How does a small helical protein hold on to a surface where oily and polar groups lie side by side? The site here, on a transglutaminase family protein from Desulfobacterales, mixes nonpolar side chains with hydroxyls, amides and charges. A binder must cover the former while leaving the latter with water or a suitable partner.

Target sequence: MEKAYLQKSVYCDFDHTAVSSLARDLAKDEQGPARVTEAAFKYIRDNIRFGFDLVRVKASETLSKGYGVCYNKSLLLVALLRSNKIPSRMAYYPVNREFMRPAMGEACQTLTESFNHCFTQVLLNGEWIATDATLDTATYQKLFKPFQVSWGIDWNGKEDMQLYTEHITGPVVVIEDIDTAIQKDMGNVLPPPSEADAFFGPANQQMWQAVAAGS

Starting minibinder, 94 residues: MAAILSALFFILFERSDEHIEILREVLGDDVDDVLDMIDEIREEPDKEKRAELIEKAVKKLGKGLKRNGVPKKEAEKLQRIFRYYLKFKFLFLN

The two are predicted to dock like this:
């Protein structure tokens, strides 16, 4: 069962040189899986900016872009952990669109009422522990923390971490097959990868400008 | 290009004079026809009819861009992205 959560795949492409090299660098001075996981979490939280992108993006591509959504950042974390032979998996829980009100104001009403928030589960000392590197420190501090939310972005390496806790509307679902889960057809409402930067550009630039302006 | 894409995206959610004027620079008088089409899509409850109106709106954008001298390849890209913005806003989000 643990072997299933060590596998590479097309999207969890930790054999890509950029991913495997980073995974090695993160682990080289750390003793034990918990310390490696904490290093990987901190790296992704603060070096991969929160930004809108397609879900169907390889871990190596998210690393190259330097930004991603919850699915992208969770996949990259899983890739770094599996590269270090640490069993890890993606999981999600449904959240109400109100979780975005700190970042979007009234515009959050244009979102679907509920959608899935993705995070990482890691097997440490025989237990699956939730960790979540989705929100970089600047984005959290500028767009979420001022609304005195009940959750934070620091992880202690020992206890489950959950974002958006007052907006969770259902149970955790484990993703057993990453590639199947993220390849699901989204219909014709989202662009192909070649058009993704142009499509998401306005939303990302507005958000990144808002994060930078409050420095 | 980036300013035009931003105006095309945000005008679907909140209609601001700033975004309208950016679009007027590239559409001239045709900007009003595009805005009217967006309003018509918003008021249509039937998704199949919305899809038909979306294609009409994309065509009006293209005609306006061409009349105002926007190069063909740039106009085609704006039309493709605008189609995705309209589908996202009016077929997916409601």
């Amino acid at each position: 069962m643990e072997k299933a959560y060590l596998q590479k795949s097309v999207y969890c492409d930790f054999d890509h040189t950029a991913v495997s090299s980073l995974a090695r660098d993160l682990a080289k001075d750390e003793q034990g899986p918990a310390r490696v996981t904490e290093a990987a979490f901190k790296y992704i939280r603060d070096n991969i900016r929160f930004g809108f992108d397609l879900v169907r993006v390889k871990a190596s591509e998210t690393l190259s872009k330097g930004y991603g959504v919850c699915y992208n950042k969770s996949l990259l974390l899983v890739a770094l952990l599996r590269s270090n032979k640490i069993p890890s998996r993606m999981a999600y829980y449904p959240v109400n669109r109100e979780f975005m009100r700190p970042a979007m104001g009234e515009a959050c009403q244009t979102l679907t009422e509920s959608f899935n928030h993705c995070f990482t589960q890691v097997l440490l000392n025989g237990e699956w522990i939730a960790t979540d590197a989705t929100l970089d420190t600047a984005t959290y501090q500028k767009l979420f923390k001022p609304f005195q939310v009940s959750w934070g972005i620091d992880w202690n390496g020992k206890e489950d971490m959950q974002l958006y806790t007052e907006h969770i509307t259902g149970p955790v679902v484990v993703i057993e097959d990453i590639d199947t889960a993220i390849q699901k057809d989204m219909g014709n409402v989202l662009p192909p990868p070649s058009e993704a930067d142009a499509f998401f550009g306005p939303a990302n630039q507005q958000m990144w400008q808002a994060v930078a302006a409050g420095s | 290009m980036a300013a035009i894409l931003s105006a095309l995206f945000f005008i679907l959610f909140e209609r601001s004079d700033e975004h309208i004027e950016i679009l007027r620079e590239v559409l001239g008088d045709d900007v009003d026809d595009v805005l009217d089409m967006i309003d018509e899509i918003r008021e249509e409850p039937d998704k199949e009819k919305r899809a038909e109106l979306i294609e009409k709106a994309v065509k009006k954008l293209g005609k306006g861009l061409k009349r105002n001298g926007v190069p063909k390849k740039e106009a085609e890209k704006l039309q493709r992205i605008f189609r995705y913005y309209l589908k996202f806003k009016f077929l997916f989000l409601n």

All structures and binding effects here, however plausible, are computed rather than measured. Each mutant carries a pair of substitutions in the binder and is compared with the incumbent, the best design so far. The starting design faces the target with its first and fifth helices.

Problem: Are Arg80Val and Tyr85Ala predicted to let the binder engage the target more strongly?

Solution: No, far less strongly. In the fifth helix, Arg80 forms a salt bridge with target Glu195, and Tyr85 hydrogen-bonds to the backbone of target Ala198 and Phe199 while touching Phe199 and Pro202. Valine and alanine side chains can supply neither polar interaction, and the mutant cannot be placed reliably.

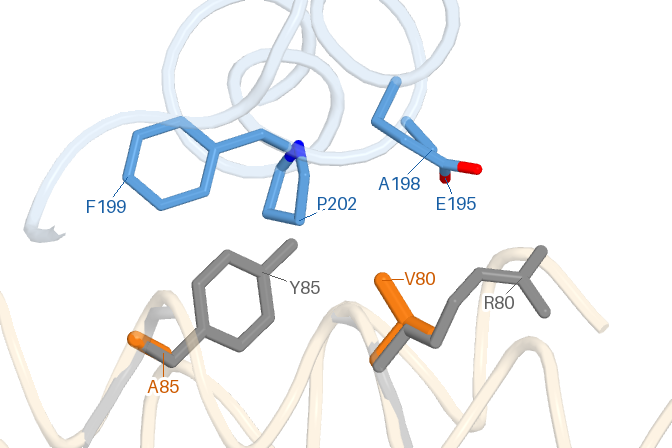
Arg80Val and Tyr85Ala overlaid on the incumbent's pose near target Glu195, Ala198, Phe199 and Pro202, with old side chains gray, new ones orange and target residues blue. The close-ups each come from a single predicted structure, whose polar contacts are dashed; the text follows the consensus of the predictions, so the two can differ.

Problem: Is the target expected to be bound less tightly after Phe88Ile and Lys89Phe?

Solution: No, more tightly. Ile88 keeps contact with target Phe199 and trades Leu190 for Val189. Lys89 has no lasting partner, whereas Phe89 rests against target Thr110, plausibly covering its methyl group. In the first helix, Phe9 gains target Ala107 and Thr110, and Phe13 gains Glu106. Tyr85 loses its bond to target Ala198, and Lys87 leaves Val189. Both substitutions carry forward into the new incumbent.

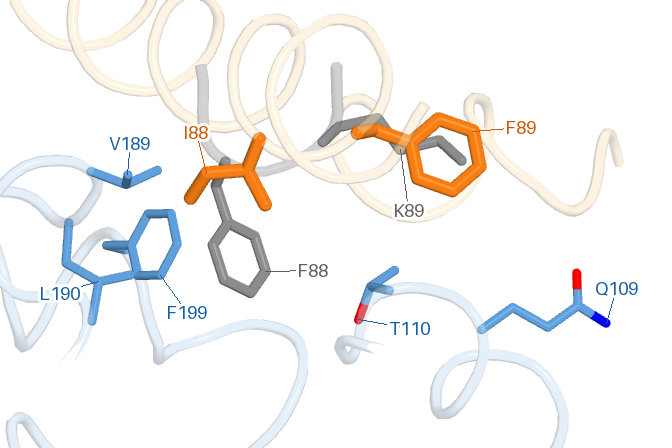
Phe88Ile and Lys89Phe with target Thr110, Val189, Leu190 and Phe199.

Problem: Evaluate the effect of Phe13Lys and Phe92Ala on the binder's predicted affinity.

Solution: It decreases. Phe13 covers target Glu106, Ala107 and Thr110. Lys13 keeps only Ala107, though it adds hydrogen bonds to target Gln206 and the Met104 backbone. Ala92 gives up the old ring's contacts with target Thr112, Met186 and Val189, and Phe9 slips off Ala107 and Thr110. The new bonds apparently cannot repay the lost packing.

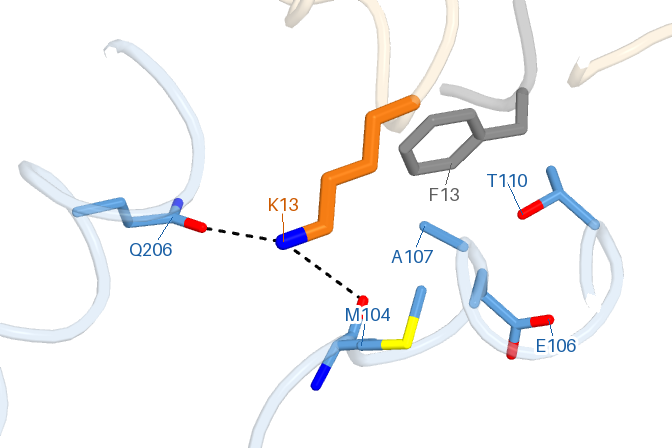
Phe13Lys with target Met104, Glu106, Ala107, Thr110 and Gln206.

Problem: Classify modelled binding after Tyr85Met and Ile88Asp as increased, decreased, or unchanged.

Solution: Greatly decreased, with no dependable arrangement of the complex. Methionine lacks the hydroxyl that lets Tyr85 bond to the backbone of target Phe199. Aspartate puts a charge where Ile88 meets target Val189 and Phe199, which is probably a costly place to shed water.

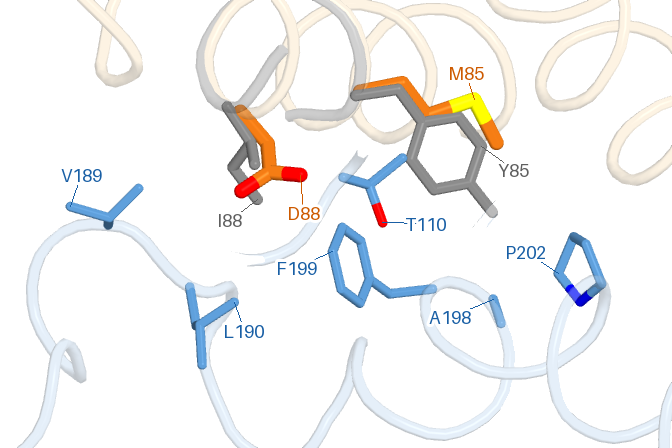
Tyr85Met and Ile88Asp overlaid on the incumbent's pose near target Val189, Ala198 and Phe199.

Problem: Are Phe9Gln and Ile81Asn worth making?

Solution: Probably not; binding is predicted to fall steeply. Phe9 lies against target Ala107, Thr110 and Pro202, and Ile81 against target Glu195, Ala198 and Phe199. Polar amides are likely poor covers for these largely nonpolar patches, and no convincing complex emerges.

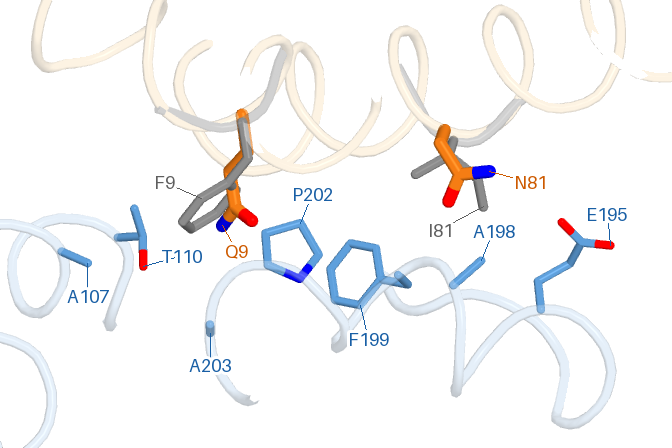
Phe9Gln and Ile81Asn overlaid on the incumbent's pose near target Ala107, Thr110, Ala198, Phe199 and Pro202.

Problem: Will Phe13Leu and Arg80Glu let the binder engage the target more strongly?

Solution: No, much less strongly by prediction, and its position becomes uncertain. Leucine offers less surface than Phe13 to target Glu106, Ala107 and Thr110. Glu80 replaces the salt-bridge partner of target Glu195 with a like charge, which would be expected to repel it.

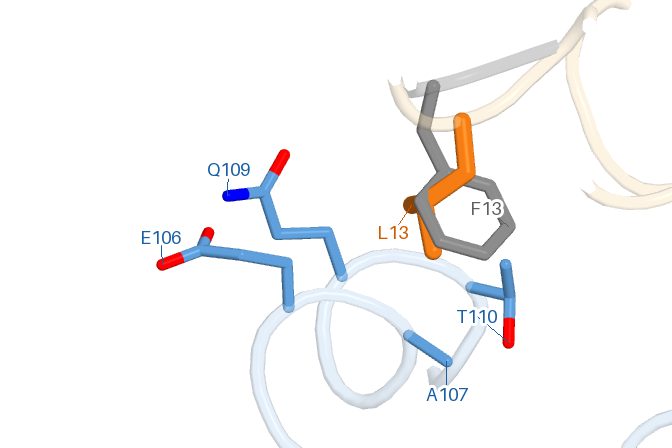
Phe13Leu overlaid on the incumbent's pose near target Glu106, Ala107 and Thr110.

Problem: Will the target be bound less tightly after Tyr84Gly and Phe89Tyr?

Solution: Yes, far less tightly in the model. Tyr84 nestles against target Leu190, Pro191, Pro192 and Phe199, while Gly84 only grazes Val189 and Phe199. Phe13 also loses target Glu106, and Ile81 loses Glu195. Since Tyr89 retains the contact with target Thr110, the likelier cause is glycine, which removes a broad ring and tends to loosen helices.

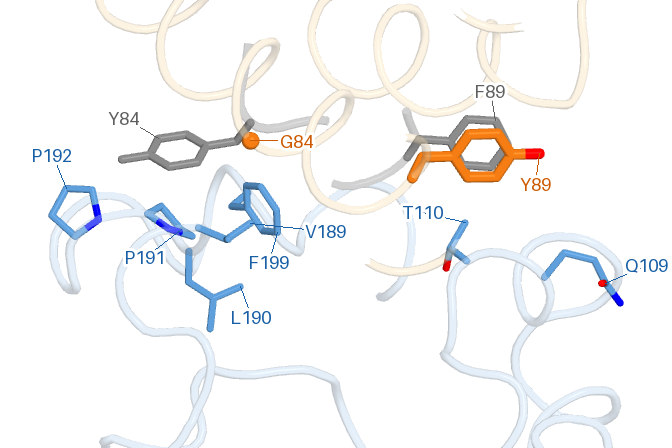
Tyr84Gly and Phe89Tyr with target Thr110, Leu190, Pro191, Pro192 and Phe199.

Problem: Evaluate the effect of Phe10Val and Glu14Lys on computed affinity.

Solution: It decreases sharply. Phe10 reaches target Pro202 and Gln206, but the shorter valine holds neither, and Phe9 loses target Ala107 and Thr110. Glu14, in the loop after the first helix, merely brushes target Gln206, and Lys14 finds no partner. The missing ring seems the more probable cause.

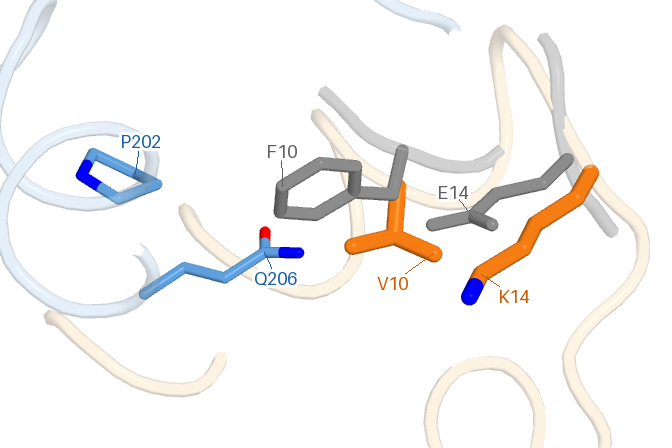
Phe10Val and Glu14Lys with target Pro202 and Gln206.

Problem: Classify predicted binding after Ala2Leu and Phe10Leu as increased, decreased, or unchanged.

Solution: Greatly decreased. Unlike alanine, Leu2 reaches the target, at Gly201, Pro202 and Gln205. However, Leu10 abandons target Pro202 and only skims Gln206, and Phe9 loses Thr110. As with valine, this suggests that being nonpolar is not enough at position 10.

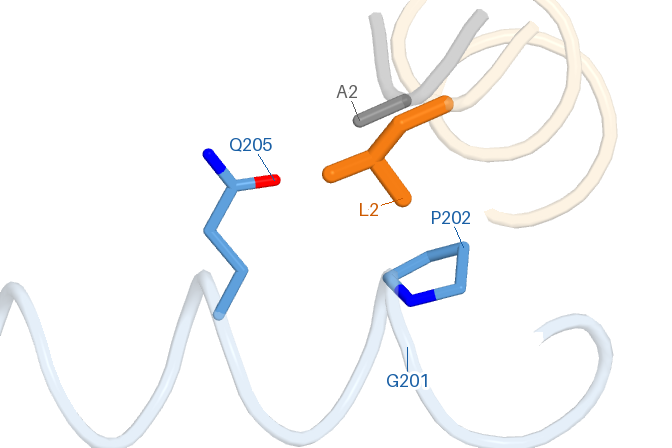
Ala2Leu with target Gly201, Pro202 and Gln205.

Problem: What about Glu14Asp and Tyr84Val: worth it?

Solution: Probably not; a large loss of binding is predicted, and the complex is left unresolved. Aspartate shortens a residue that hardly meets target Gln206. Valine looks the more serious change, being too small to span target Leu190, Pro191, Pro192 and Phe199 as Tyr84 does.

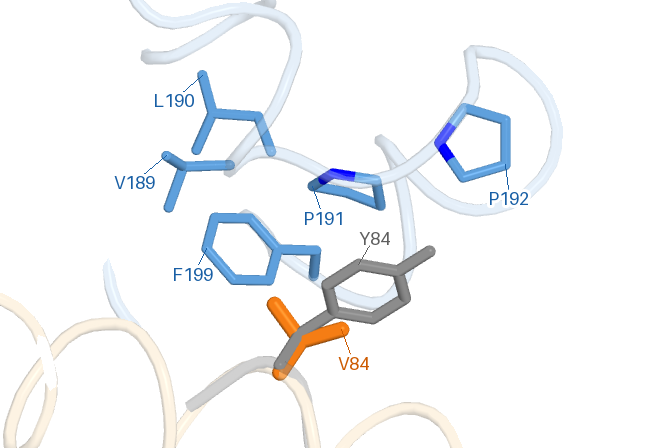
Tyr84Val overlaid on the incumbent's pose near target Leu190, Pro191, Pro192 and Phe199.

Problem: Should Glu14Arg and Ile88Val let the binder engage the target more strongly?

Solution: No, the prediction is about as strongly. Val88 touches target Val189 and Phe199 just as isoleucine does, and Arg14 drops only a faint contact with target Gln206. Tyr85 regains its bond to target Ala198, while Phe9, Phe13 and Phe92 lose target Thr110, Glu106 and Met186, respectively. Both substitutions appear tolerated, but the incumbent stays.

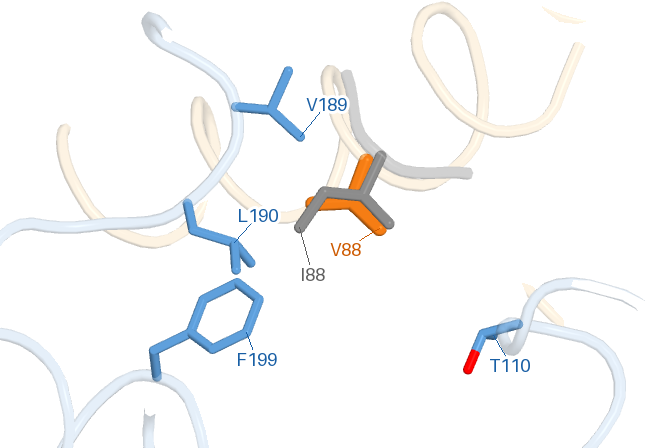
Ile88Val with target Val189 and Phe199.

Problem: Is the target predicted to be bound less tightly after Leu5Glu and Phe9Ala?

Solution: Yes, much less tightly, with no trustworthy placement. Glutamate brings a charge to where Leu5 meets the methyl group of target Ala198. Alanine removes the ring that links target Ala107, Thr110 and Pro202. Either could undermine the first helix's hold.

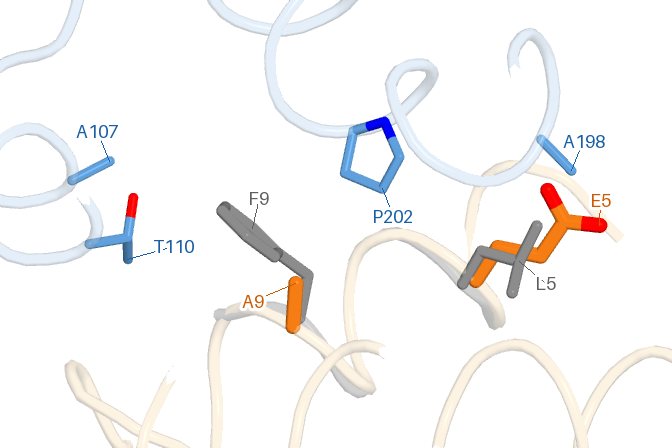
Leu5Glu and Phe9Ala overlaid on the incumbent's pose near target Ala107, Thr110, Ala198 and Pro202.

Problem: Evaluate the effect of Ile81Val and Leu93Tyr on expected affinity.

Solution: It decreases. Val81 keeps target Ala198 but loses Glu195 and Phe199. Tyr93 keeps target Thr110 but loses Leu111 and Thr112. Phe9 and Phe13 also leave target Thr110, and Phe92 leaves Met186. Although Tyr85 recovers its bond to target Ala198, both new side chains seem to fit less closely.

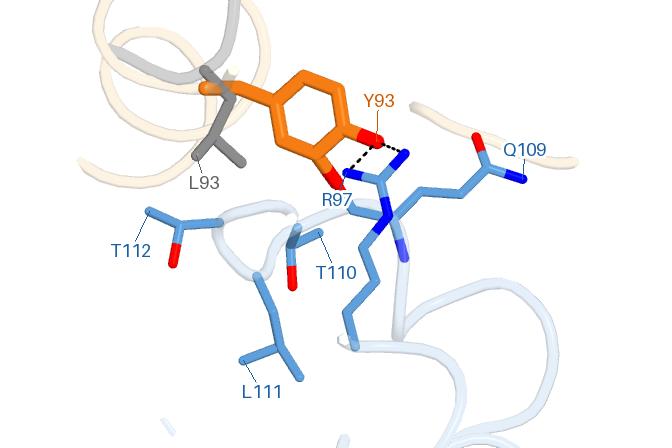
Leu93Tyr with target Thr110, Leu111 and Thr112.

Problem: Classify computed binding after Tyr85His and Leu93His as increased, decreased, or unchanged.

Solution: Increased. Like tyrosine, His85 touches target Phe199 and hydrogen-bonds to its backbone. His93 keeps leucine's contacts with target Thr110, Leu111 and Thr112, adds a hydrogen bond to the Thr110 backbone, and bonds through its own backbone to target Arg97. Ile88 loses target Val189, and Phe92 loses Met186. Adding polar bonds while preserving local packing may explain the gain, though neither histidine is tested alone. Both carry forward into the new incumbent.

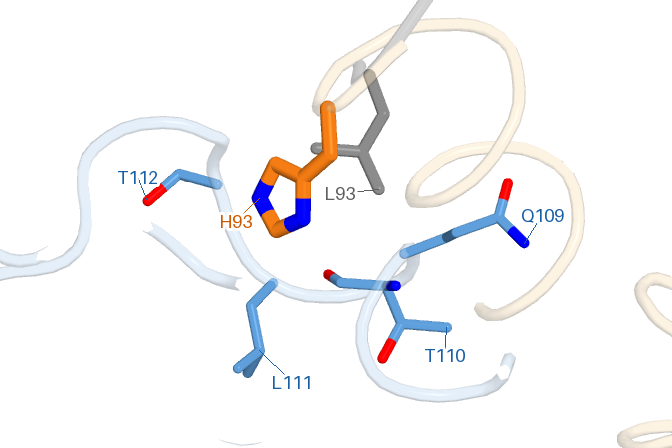
Leu93His with target Thr110, Leu111 and Thr112.

Problem: Are His85Tyr and His93Gln worth trying?

Solution: Probably not; binding is predicted to fall. Tyr85 makes the same contacts with target Phe199 as histidine. Gln93 still touches and bonds to target Thr110, but Arg97, Leu111 and Thr112 are lost, and Phe13 leaves Thr110. This hints that histidine's compact ring matters at position 93, beyond its hydrogen bonding.

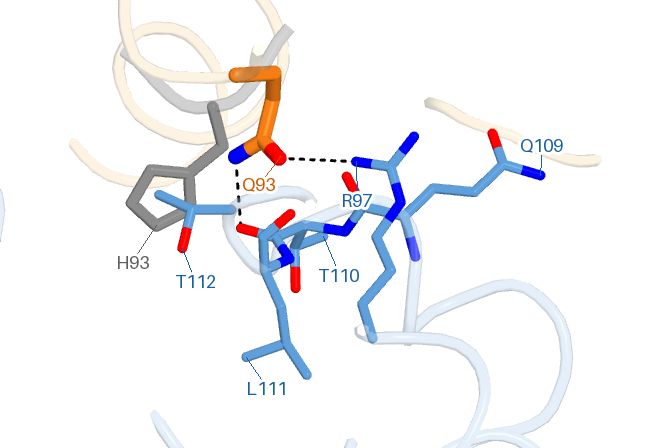
His93Gln with target Arg97, Thr110, Leu111 and Thr112.

Problem: Will Lys77Val and Tyr84Val let the binder engage the target more strongly?

Solution: No, far less strongly by prediction, and without a well-defined complex. Lys77 only glances off target Glu195 and Ala198, whereas Tyr84 covers target Val189 through Pro192 and Phe199. Valine at position 84 again accompanies a large loss, now with a different second substitution, which points to the missing ring.

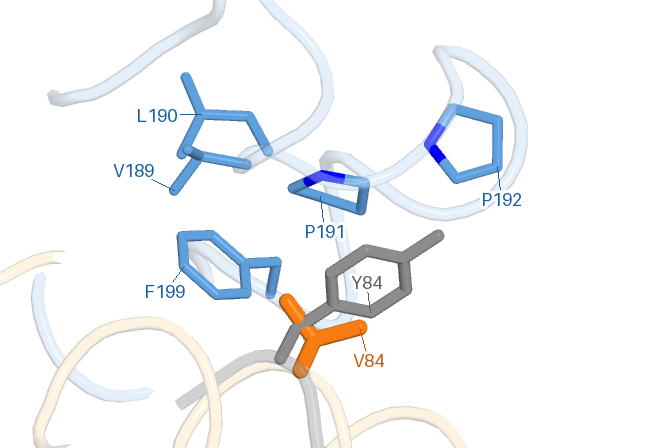
Tyr84Val with target Val189, Leu190, Pro191, Pro192 and Phe199.

Problem: Will the target be bound less tightly after Phe13Asp and Arg80His?

Solution: Yes, far less tightly in the model, which cannot settle where the binder sits. Aspartate removes the ring covering target Ala107 and Thr110 and sets a negative charge near target Glu106. Histidine, shorter than arginine and mostly neutral, is unlikely to preserve the salt bridge to target Glu195.

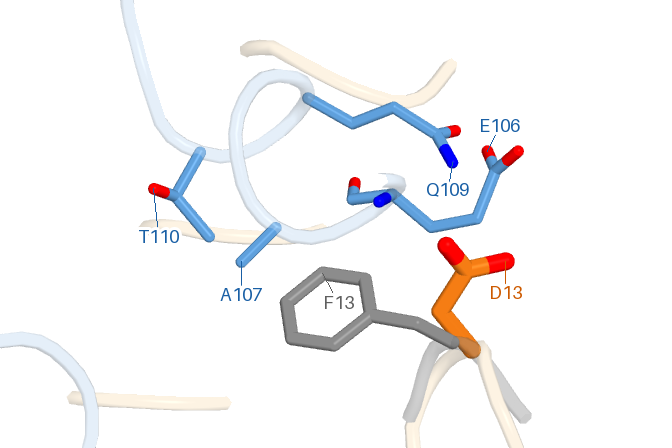
Phe13Asp overlaid on the incumbent's pose near target Glu106, Ala107 and Thr110.

The best design overall carries Tyr85His, Phe88Ile, Lys89Phe and Leu93His. It is predicted to bind far better than the starting design, and its interface is modelled with confidence.

Final sequence: MAAILSALFFILFERSDEHIEILREVLGDDVDDVLDMIDEIREEPDKEKRAELIEKAVKKLGKGLKRNGVPKKEAEKLQRIFRYHLKIFFLFHN

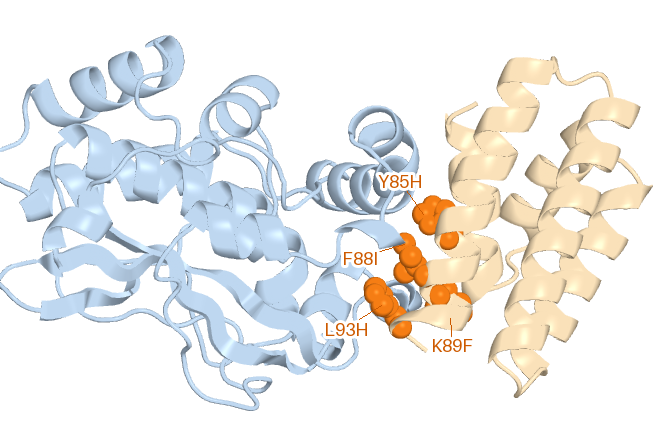
The final complex, with the target pale blue, the binder pale orange and side chains that differ from the start as orange spheres.

What does this target want from a binder? With the caution that substitutions come in pairs, the predictions favor broad nonpolar coverage bordered by well-placed polar groups. In the binder's first helix, they favor leucine at 5 against target Ala198, and phenylalanines at 9, 10 and 13 across target Ala107, Thr110, Pro202 and Gln206.

In the fifth helix, they favor arginine at 80 for target Glu195, isoleucine at 81 for Ala198 and Phe199, and tyrosine at 84 for the stretch from Val189 to Pro192. Binder position 85 suits a ring that can bond to the target's Phe199 backbone, and 88 a branched nonpolar residue, isoleucine or valine. Phenylalanines at 89 and 92 cover target Thr110 and Val189, while histidine at 93 combines packing and hydrogen bonding around target Thr110.

The predictions argue against shrinking the rings at binder positions 9, 10, 13 and 84, putting charges or amides on the nonpolar face, and giving up the positive charge opposite target Glu195. New contacts, in these mutants, do not make up for losing the aromatic ones.